Client: The site I'm interested in has a conspicuous phenylalanine just ahead of the target's glycine-glycine tail. The target is the molybdopterin synthase sulfur carrier subunit from Actinomycetes, and the binder is an antibody Fv.

Target sequence: MQVHFFAAARSAAGTAQLSVPLAELSSATLGALIEHLGQSLEGTTPSGLTLAQVMEQCSFLVNGARSDAQAPLQDTDRVDVLPPFAGG

Starting design: VH: EVQLVESGGDLVKPGGSLKLSCAASRFTDEFVEFSWVRQTPDKRLEWVATIEVTYGDTYYPDSVKGRFTISRDNAKNTLYLQMSSLRSEDTAMYYCARHDLVAMAYWGQGTSVTVSS VL: DVVMTQTPLSLPVSLGDQASISCRSSQSLKNFKGDSLLHWYLQKPGQSPKVLMYKASNRYSGVSDRFSGSGSGTDFTLKISRVEAEDLGVYFCSQSIDGSVTFGAGTKLELK

Consultant: That is Phe85, numbering sequentially along each chain, as I also do for the antibody. Both antibody chains surround it, while the heavy chain also reaches target Ala7 to Ser11, and the light chain Phe60 and Arg66. Every structure and effect here is computed, not measured.

Client: The first step combines heavy-chain D57E and D100P with light-chain S28F and G99R. Is predicted binding better or worse?

Consultant: Far better, so this becomes the template, the running best on which mutations are made. Heavy-chain Glu57 keeps the hydrogen bond to the target's Ala7 backbone and, being longer, adds Phe6 contact and a salt bridge to Arg10. Where glycine only grazes target Phe85, light-chain Arg99 lies against Leu82 and Phe85 and hydrogen-bonds to the Pro83 and Pro84 backbone. Heavy-chain Pro100 and light-chain Phe28 add little contact, though no mutation is isolated here.

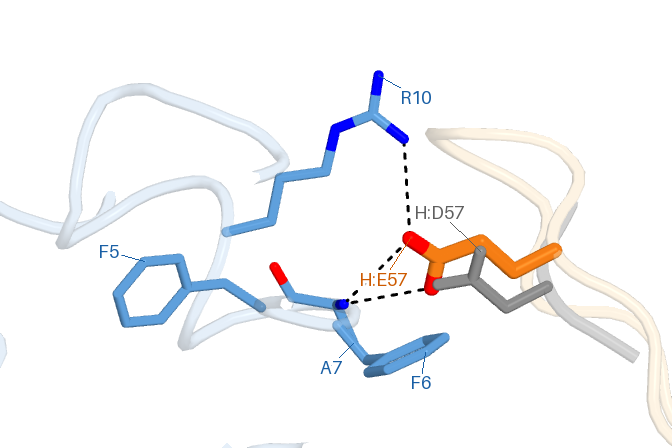
Heavy-chain D57E, old side chain gray and new orange, with target Phe5, Phe6, Ala7 and Arg10 in blue. Dashes in these pictures mark polar contacts in a single prediction; some don't hold up in repeat predictions, and the text doesn't count them.

Client: With heavy-chain H99M and light-chain K55N, is modelled binding stronger or weaker?

Consultant: Much weaker. In the template, heavy-chain His99 rests against target Phe85, while light-chain Lys55 has no steady contact. Losing the histidine ring is the likelier cause, but the variant has no reliable pose to inspect.

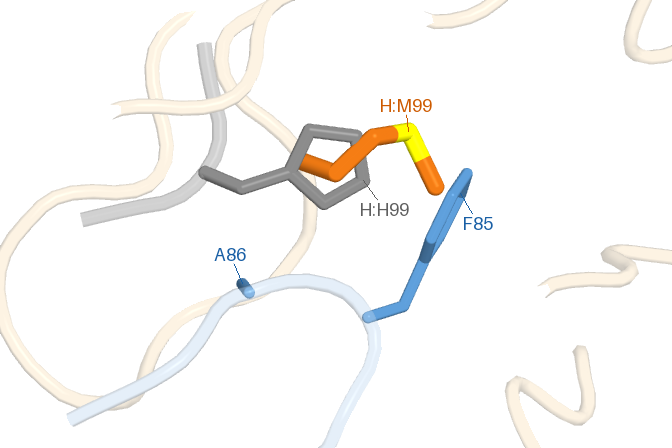
Heavy-chain H99M beside target Phe85 and Ala86.

Client: What is the predicted effect of heavy-chain E33L on binding?

Consultant: Decline, a large one. The glutamate touches target Phe85 and hydrogen-bonds to the Ala86 backbone. With leucine, the antibody cannot be placed with confidence. Perhaps a purely hydrophobic side chain sits poorly beside the tail's polar backbone.

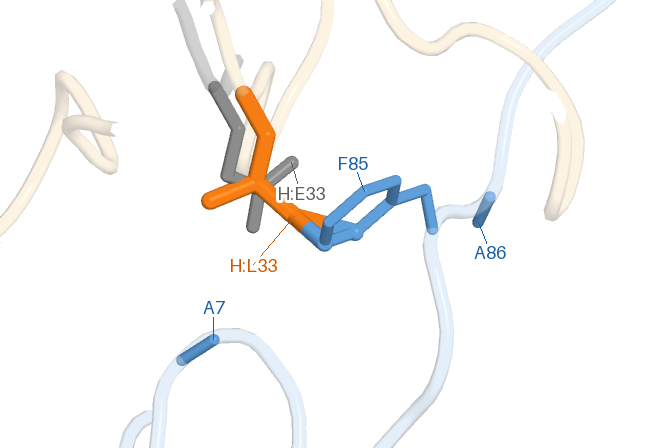
Heavy-chain E33L near target Ala7, Phe85 and Ala86.

Client: Would heavy-chain E33Y, H99Y and V102Y with light-chain F28Q be expected to bind better or worse?

Consultant: Neither; about the same, so the template stays. Heavy-chain Tyr33 and Tyr99 keep contact with target Phe85, although the Ala86 hydrogen bond goes. Heavy-chain Tyr102 reaches further than valine, meeting target Pro84 and Ala86 and bonding to Gln57. Light-chain Gln28 keeps its backbone bond to target Arg66, but light-chain Asn31 and Phe32 lose their bonds to target Gln57 and Cys58. Gains and losses may cancel.

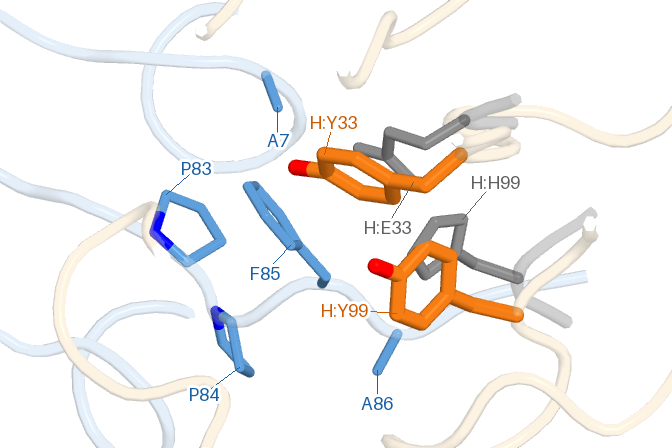
Heavy-chain E33Y and H99Y with target Ala7 and Pro83 to Ala86.

Client: Stronger or weaker for heavy-chain E33S with light-chain F32L?

Consultant: Stronger in the prediction, and both enter the template. Light-chain Leu32 keeps target Ile34, Phe60 and the Cys58 backbone bond, exchanging Asp68 and Ala69 for Met55 and Glu56. Leucine may fit this partly hydrophobic patch better than a ring. Heavy-chain Ser33 still touches target Phe85 without bonding to Ala86, so the glutamate's bond is evidently dispensable. Either mutation could supply the gain.

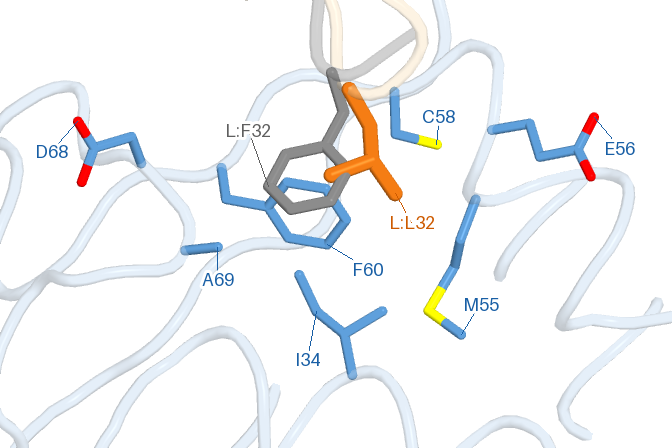
Light-chain F32L among target Ile34, Met55, Glu56, Cys58 and Phe60.

Client: A verdict on predicted binding after light-chain N31Y and K33H?

Consultant: Decline, and a steep one. Light-chain Asn31 hydrogen-bonds to the target's Gln57 backbone; tyrosine instead spreads over Cys58 to Phe60 and Asp68, bonding to the Ala69 backbone. Light-chain His33 keeps the backbone bond to target Glu56 but loses lysine's packing. Between them, light-chain Leu32 loses target Ile34 and Cys58, suggesting that the new contacts come at the price of a displaced loop.

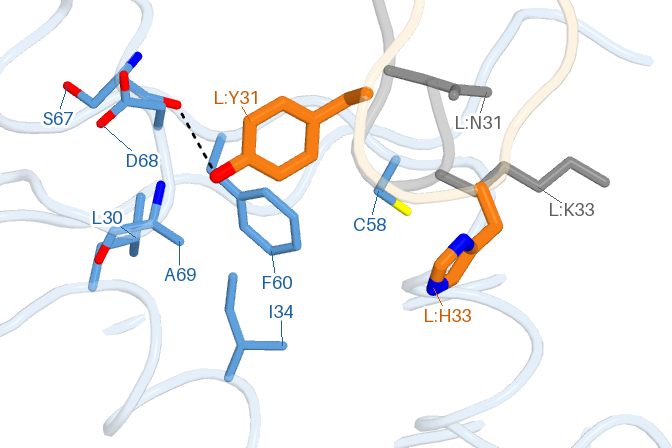
Light-chain N31Y and K33H near target Ile34, Cys58, Phe60, Asp68 and Ala69.

Client: Is light-chain D98N predicted to bind better or worse than the template?

Consultant: Far worse. Asparagine still touches target Leu61 and Arg66 and bonds to Ser59, but the Arg66 salt bridge disappears, along with its own backbone bond to Ser59. The side chains are nearly the same shape, so the negative charge probably matters.

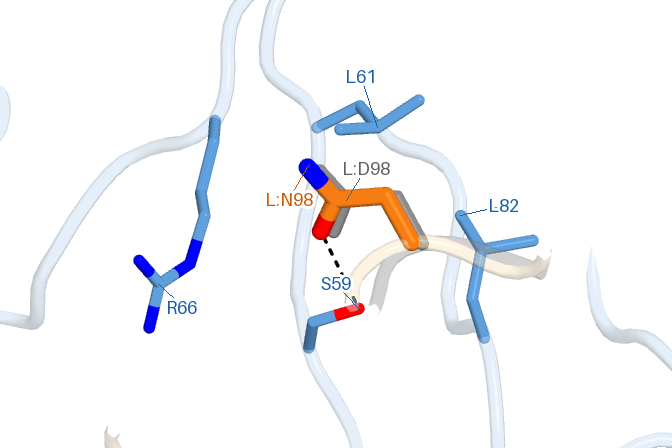
Light-chain D98N with target Ser59, Leu61, Arg66 and Leu82.

Client: Light-chain F28S restores the starting residue. Stronger or weaker?

Consultant: Predicted binding is stronger, and the template takes the serine. Either residue bonds to target Arg66 through its backbone, so the ring has no evident job. Elsewhere, heavy-chain Ser33 gains a backbone bond with target Ala86 while some other contacts lapse. The local contacts don't explain the gain.

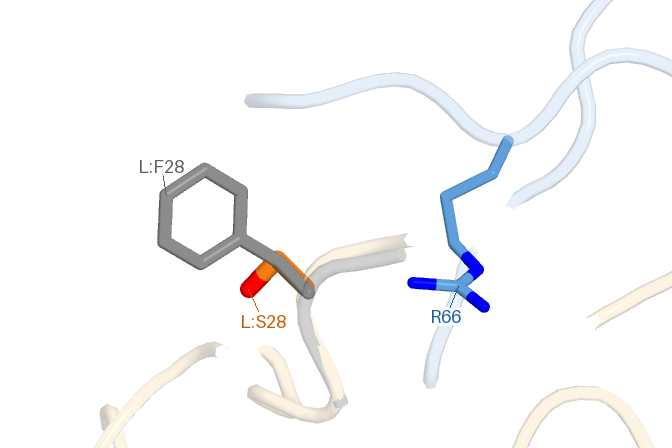
Light-chain F28S beside target Arg66.

Client: How would you sum up the computed effect of light-chain I97M?

Consultant: A large decline. Isoleucine lies against target Ser59 and Arg66, whereas methionine keeps only Arg66, and light-chain Leu32 loses its bond with target Cys58. The branched side chain may brace this region better than a flexible one.

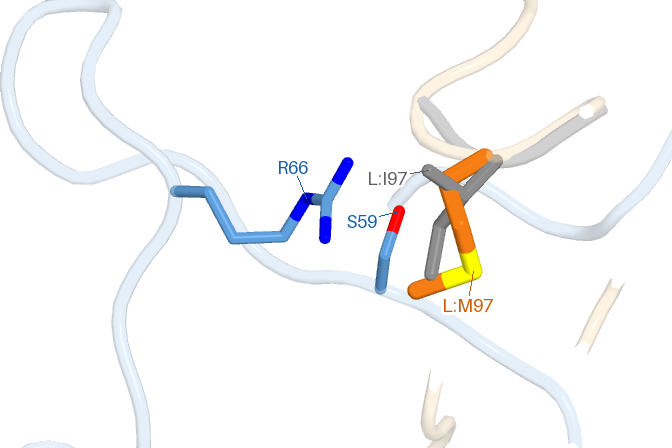
Light-chain I97M with target Ser59 and Arg66.

Client: Would heavy-chain Y55S bind better or worse?

Consultant: Far worse, by the prediction. Tyrosine covers target Ala7, Arg10 and Ser11, while serine makes no lasting contact, presumably because it is too short. Heavy-chain contacts with Ala86 and Gly87 in the target's tail also go.

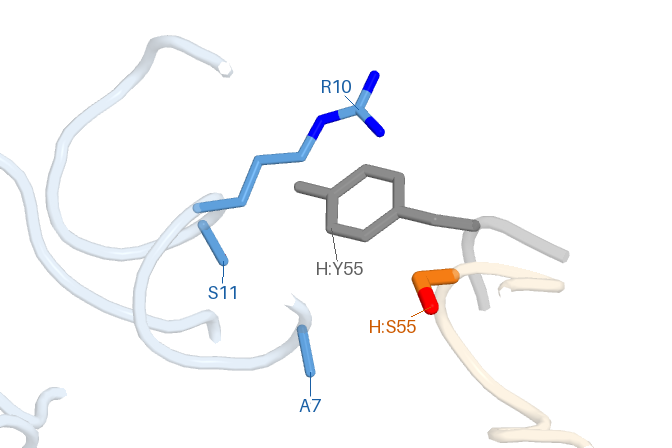
Heavy-chain Y55S near target Ala7, Arg10 and Ser11.

Client: Take heavy-chain E57D and H99F with light-chain I97G and R99Y. Is expected binding stronger or weaker?

Consultant: Much weaker. The shorter heavy-chain Asp57 loses the bonds to target Ala7 and Arg10, and light-chain Gly97 only brushes target Arg66. Light-chain Tyr99 retains the packing and the bond to target Pro83, but not that to Pro84. Heavy-chain Phe99 preserves histidine's contacts, making it a less obvious suspect, though the causes can't be separated.

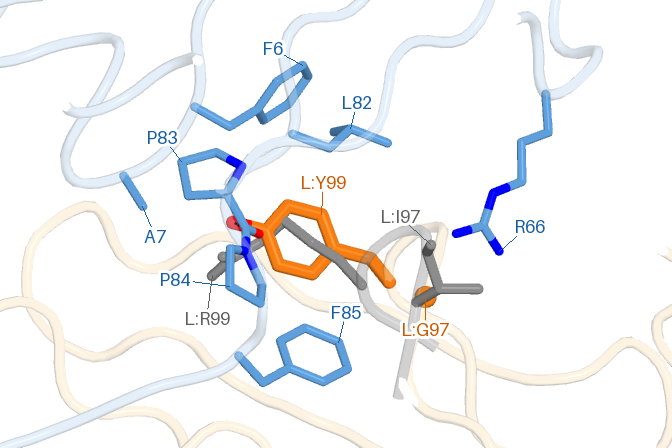
Light-chain R99Y and I97G with target Phe6, Arg66 and Leu82 to Phe85.

Client: Your word for heavy-chain Y55F with light-chain L32S?

Consultant: Decline, predicted to be large, with no trustworthy pose. Phenylalanine keeps the ring that covers target Ala7, Arg10 and Ser11 but drops the hydroxyl. Serine removes the hydrophobic bulk facing target Ile34, Met55 and Phe60. That seems the harsher change, but neither is tested alone.

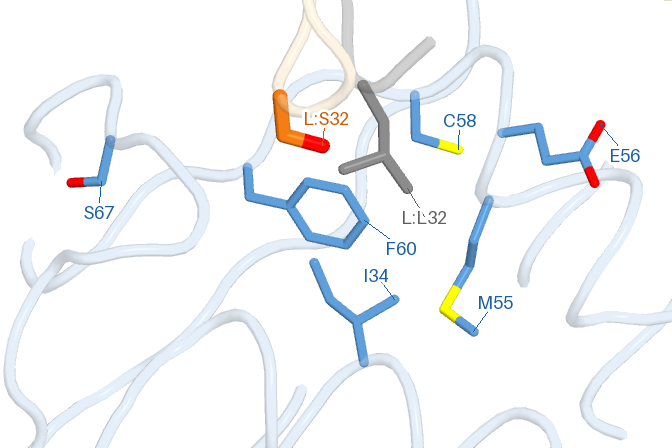
Light-chain L32S among target Ile34, Met55, Glu56, Cys58 and Phe60.

Client: Better or worse with heavy-chain R26Y and V102I plus light-chain S28G and D98N?

Consultant: Modelled binding is far worse, and the new contacts are uncertain. In the template, heavy-chain Arg26 skims target Gly88, heavy-chain Val102 meets target Pro84, and light-chain Ser28 and Asp98 hold target Arg66. Light-chain D98N is damaging by itself in an earlier step and may suffice here.

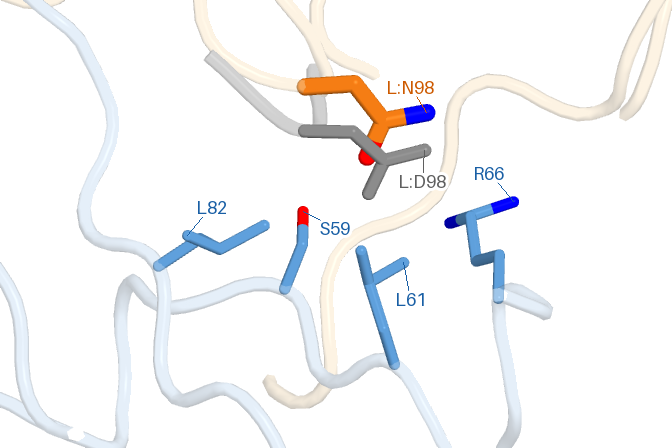
Light-chain D98N near target Ser59, Leu61, Arg66 and Leu82.

Client: Do heavy-chain H99G and V102W make predicted binding stronger or weaker?

Consultant: Much weaker, and no dependable arrangement emerges. Glycine removes the ring beside target Phe85 and may loosen the loop that bonds to Gly87. Tryptophan might crowd target Pro84, although tyrosine is accommodated there in another combination.

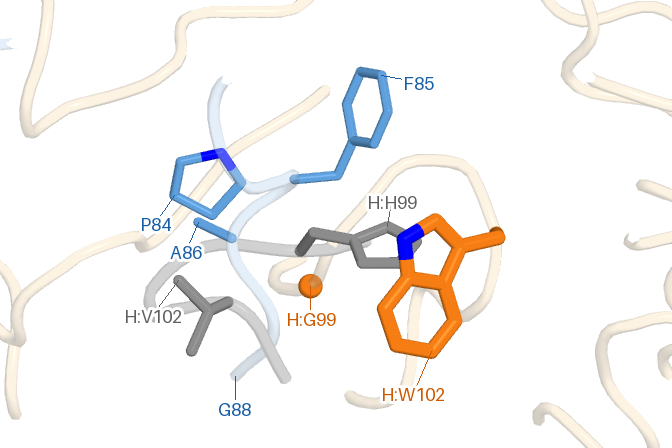
Heavy-chain H99G and V102W with target Pro84, Phe85, Ala86 and Gly88.

Client: What is expected from heavy-chain V32T and Y55H with light-chain L37V and R99G?

Consultant: Decline, a severe one. Glycine removes the arginine side chain that grips target Leu82 to Phe85. The heavy-chain mutations alter residues touching target Gly87 and the Arg10 patch, while light-chain Leu37 scarcely reaches target Pro84. Without a credible pose, blaming the lost arginine is only an inference.

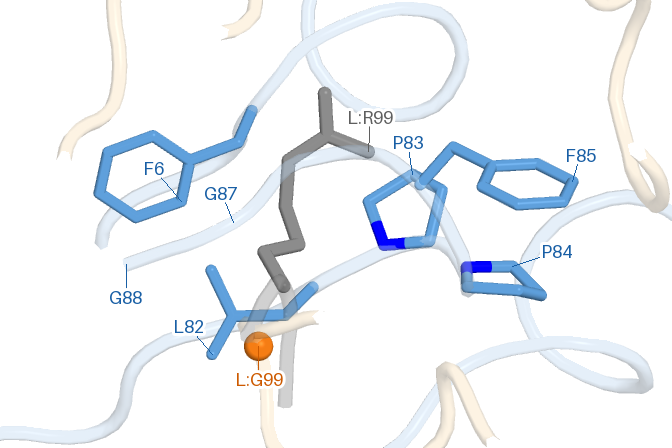
Light-chain R99G near target Phe6 and Leu82 to Phe85.

Client: Would heavy-chain Y55P with light-chain N31I, I97P and D98N bind better or worse?

Consultant: The prediction is far worse. Heavy-chain Pro55 keeps target Ala7 but loses Arg10 and Ser11. On the light chain, Ile31 gives up the bond to target Gln57, Pro97 the contact with target Ser59, and Asn98 the salt bridge to target Arg66. Added packing against target Cys58, Leu61 and Leu82 apparently cannot compensate.

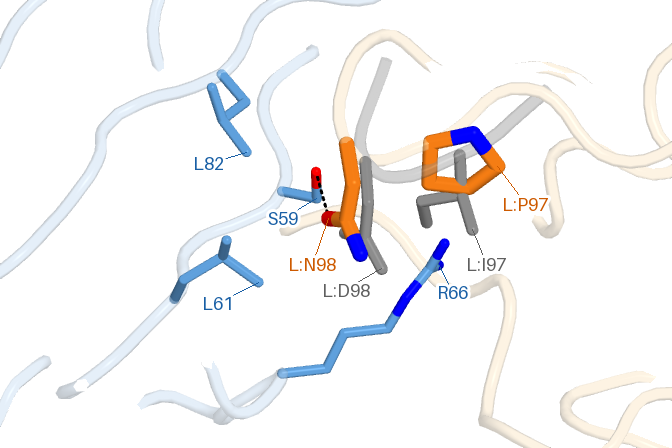
Light-chain D98N and I97P with target Ser59, Leu61, Arg66 and Leu82.

Client: And light-chain R99T: stronger or weaker computed binding?

Consultant: Much weaker. Threonine touches only target Leu82, losing Phe85 and the hydrogen bonds to the Pro83 and Pro84 backbone. Heavy-chain Glu57 also loses its salt bridge to target Arg10. Arginine seems to offer both the reach and the hydrogen-bond donors that those backbone carbonyls need.

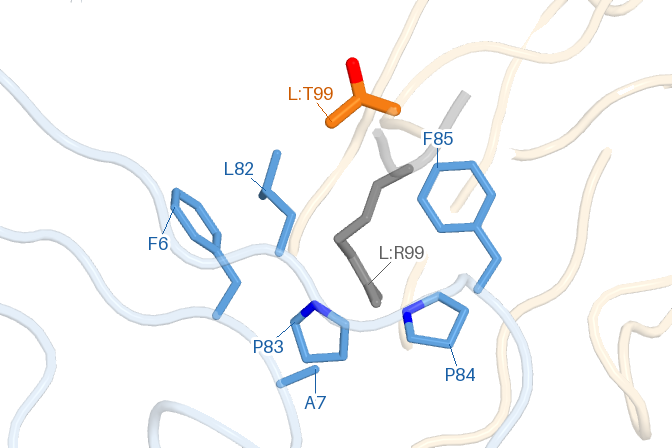
Light-chain R99T beside target Phe6, Ala7 and Leu82 to Phe85.

Client: Which design comes out best overall?

Consultant: The one carrying heavy-chain E33S, D57E and D100P with light-chain F32L and G99R. It is predicted to bind far better than the start, with a confidently modelled interface.

Final design: VH: EVQLVESGGDLVKPGGSLKLSCAASRFTDEFVSFSWVRQTPDKRLEWVATIEVTYGETYYPDSVKGRFTISRDNAKNTLYLQMSSLRSEDTAMYYCARHPLVAMAYWGQGTSVTVSS VL: DVVMTQTPLSLPVSLGDQASISCRSSQSLKNLKGDSLLHWYLQKPGQSPKVLMYKASNRYSGVSDRFSGSGSGTDFTLKISRVEAEDLGVYFCSQSIDRSVTFGAGTKLELK

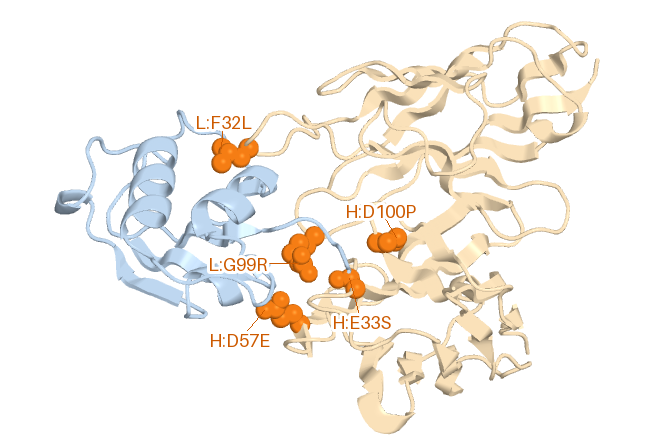
The final complex, target pale blue and binder pale orange, with side chains that differ from the start as orange spheres.

Client: So what does this target want from a binder?

Consultant: The predictions favor enclosing target Phe85 while hydrogen-bonding to the backbone around it. That means long, donor-rich light-chain Arg99, probably a ring at heavy-chain 99, and a residue such as serine at heavy-chain 33. Around target Ala7 and Arg10, they favor the broad ring of heavy-chain Tyr55 and, judging from combined mutations, the longer acid of heavy-chain Glu57.

By target Ser59 and Arg66, they favor branched light-chain Ile97 and negatively charged Asp98, with serine over phenylalanine at light-chain 28. Combined mutations also point to polar light-chain Asn31 and hydrophobic Leu32 along target Met55 to Phe60. The things to avoid are leucine at heavy-chain 33, methionine at light-chain 97, neutralizing light-chain Asp98, and shortening heavy-chain Tyr55 or light-chain Arg99.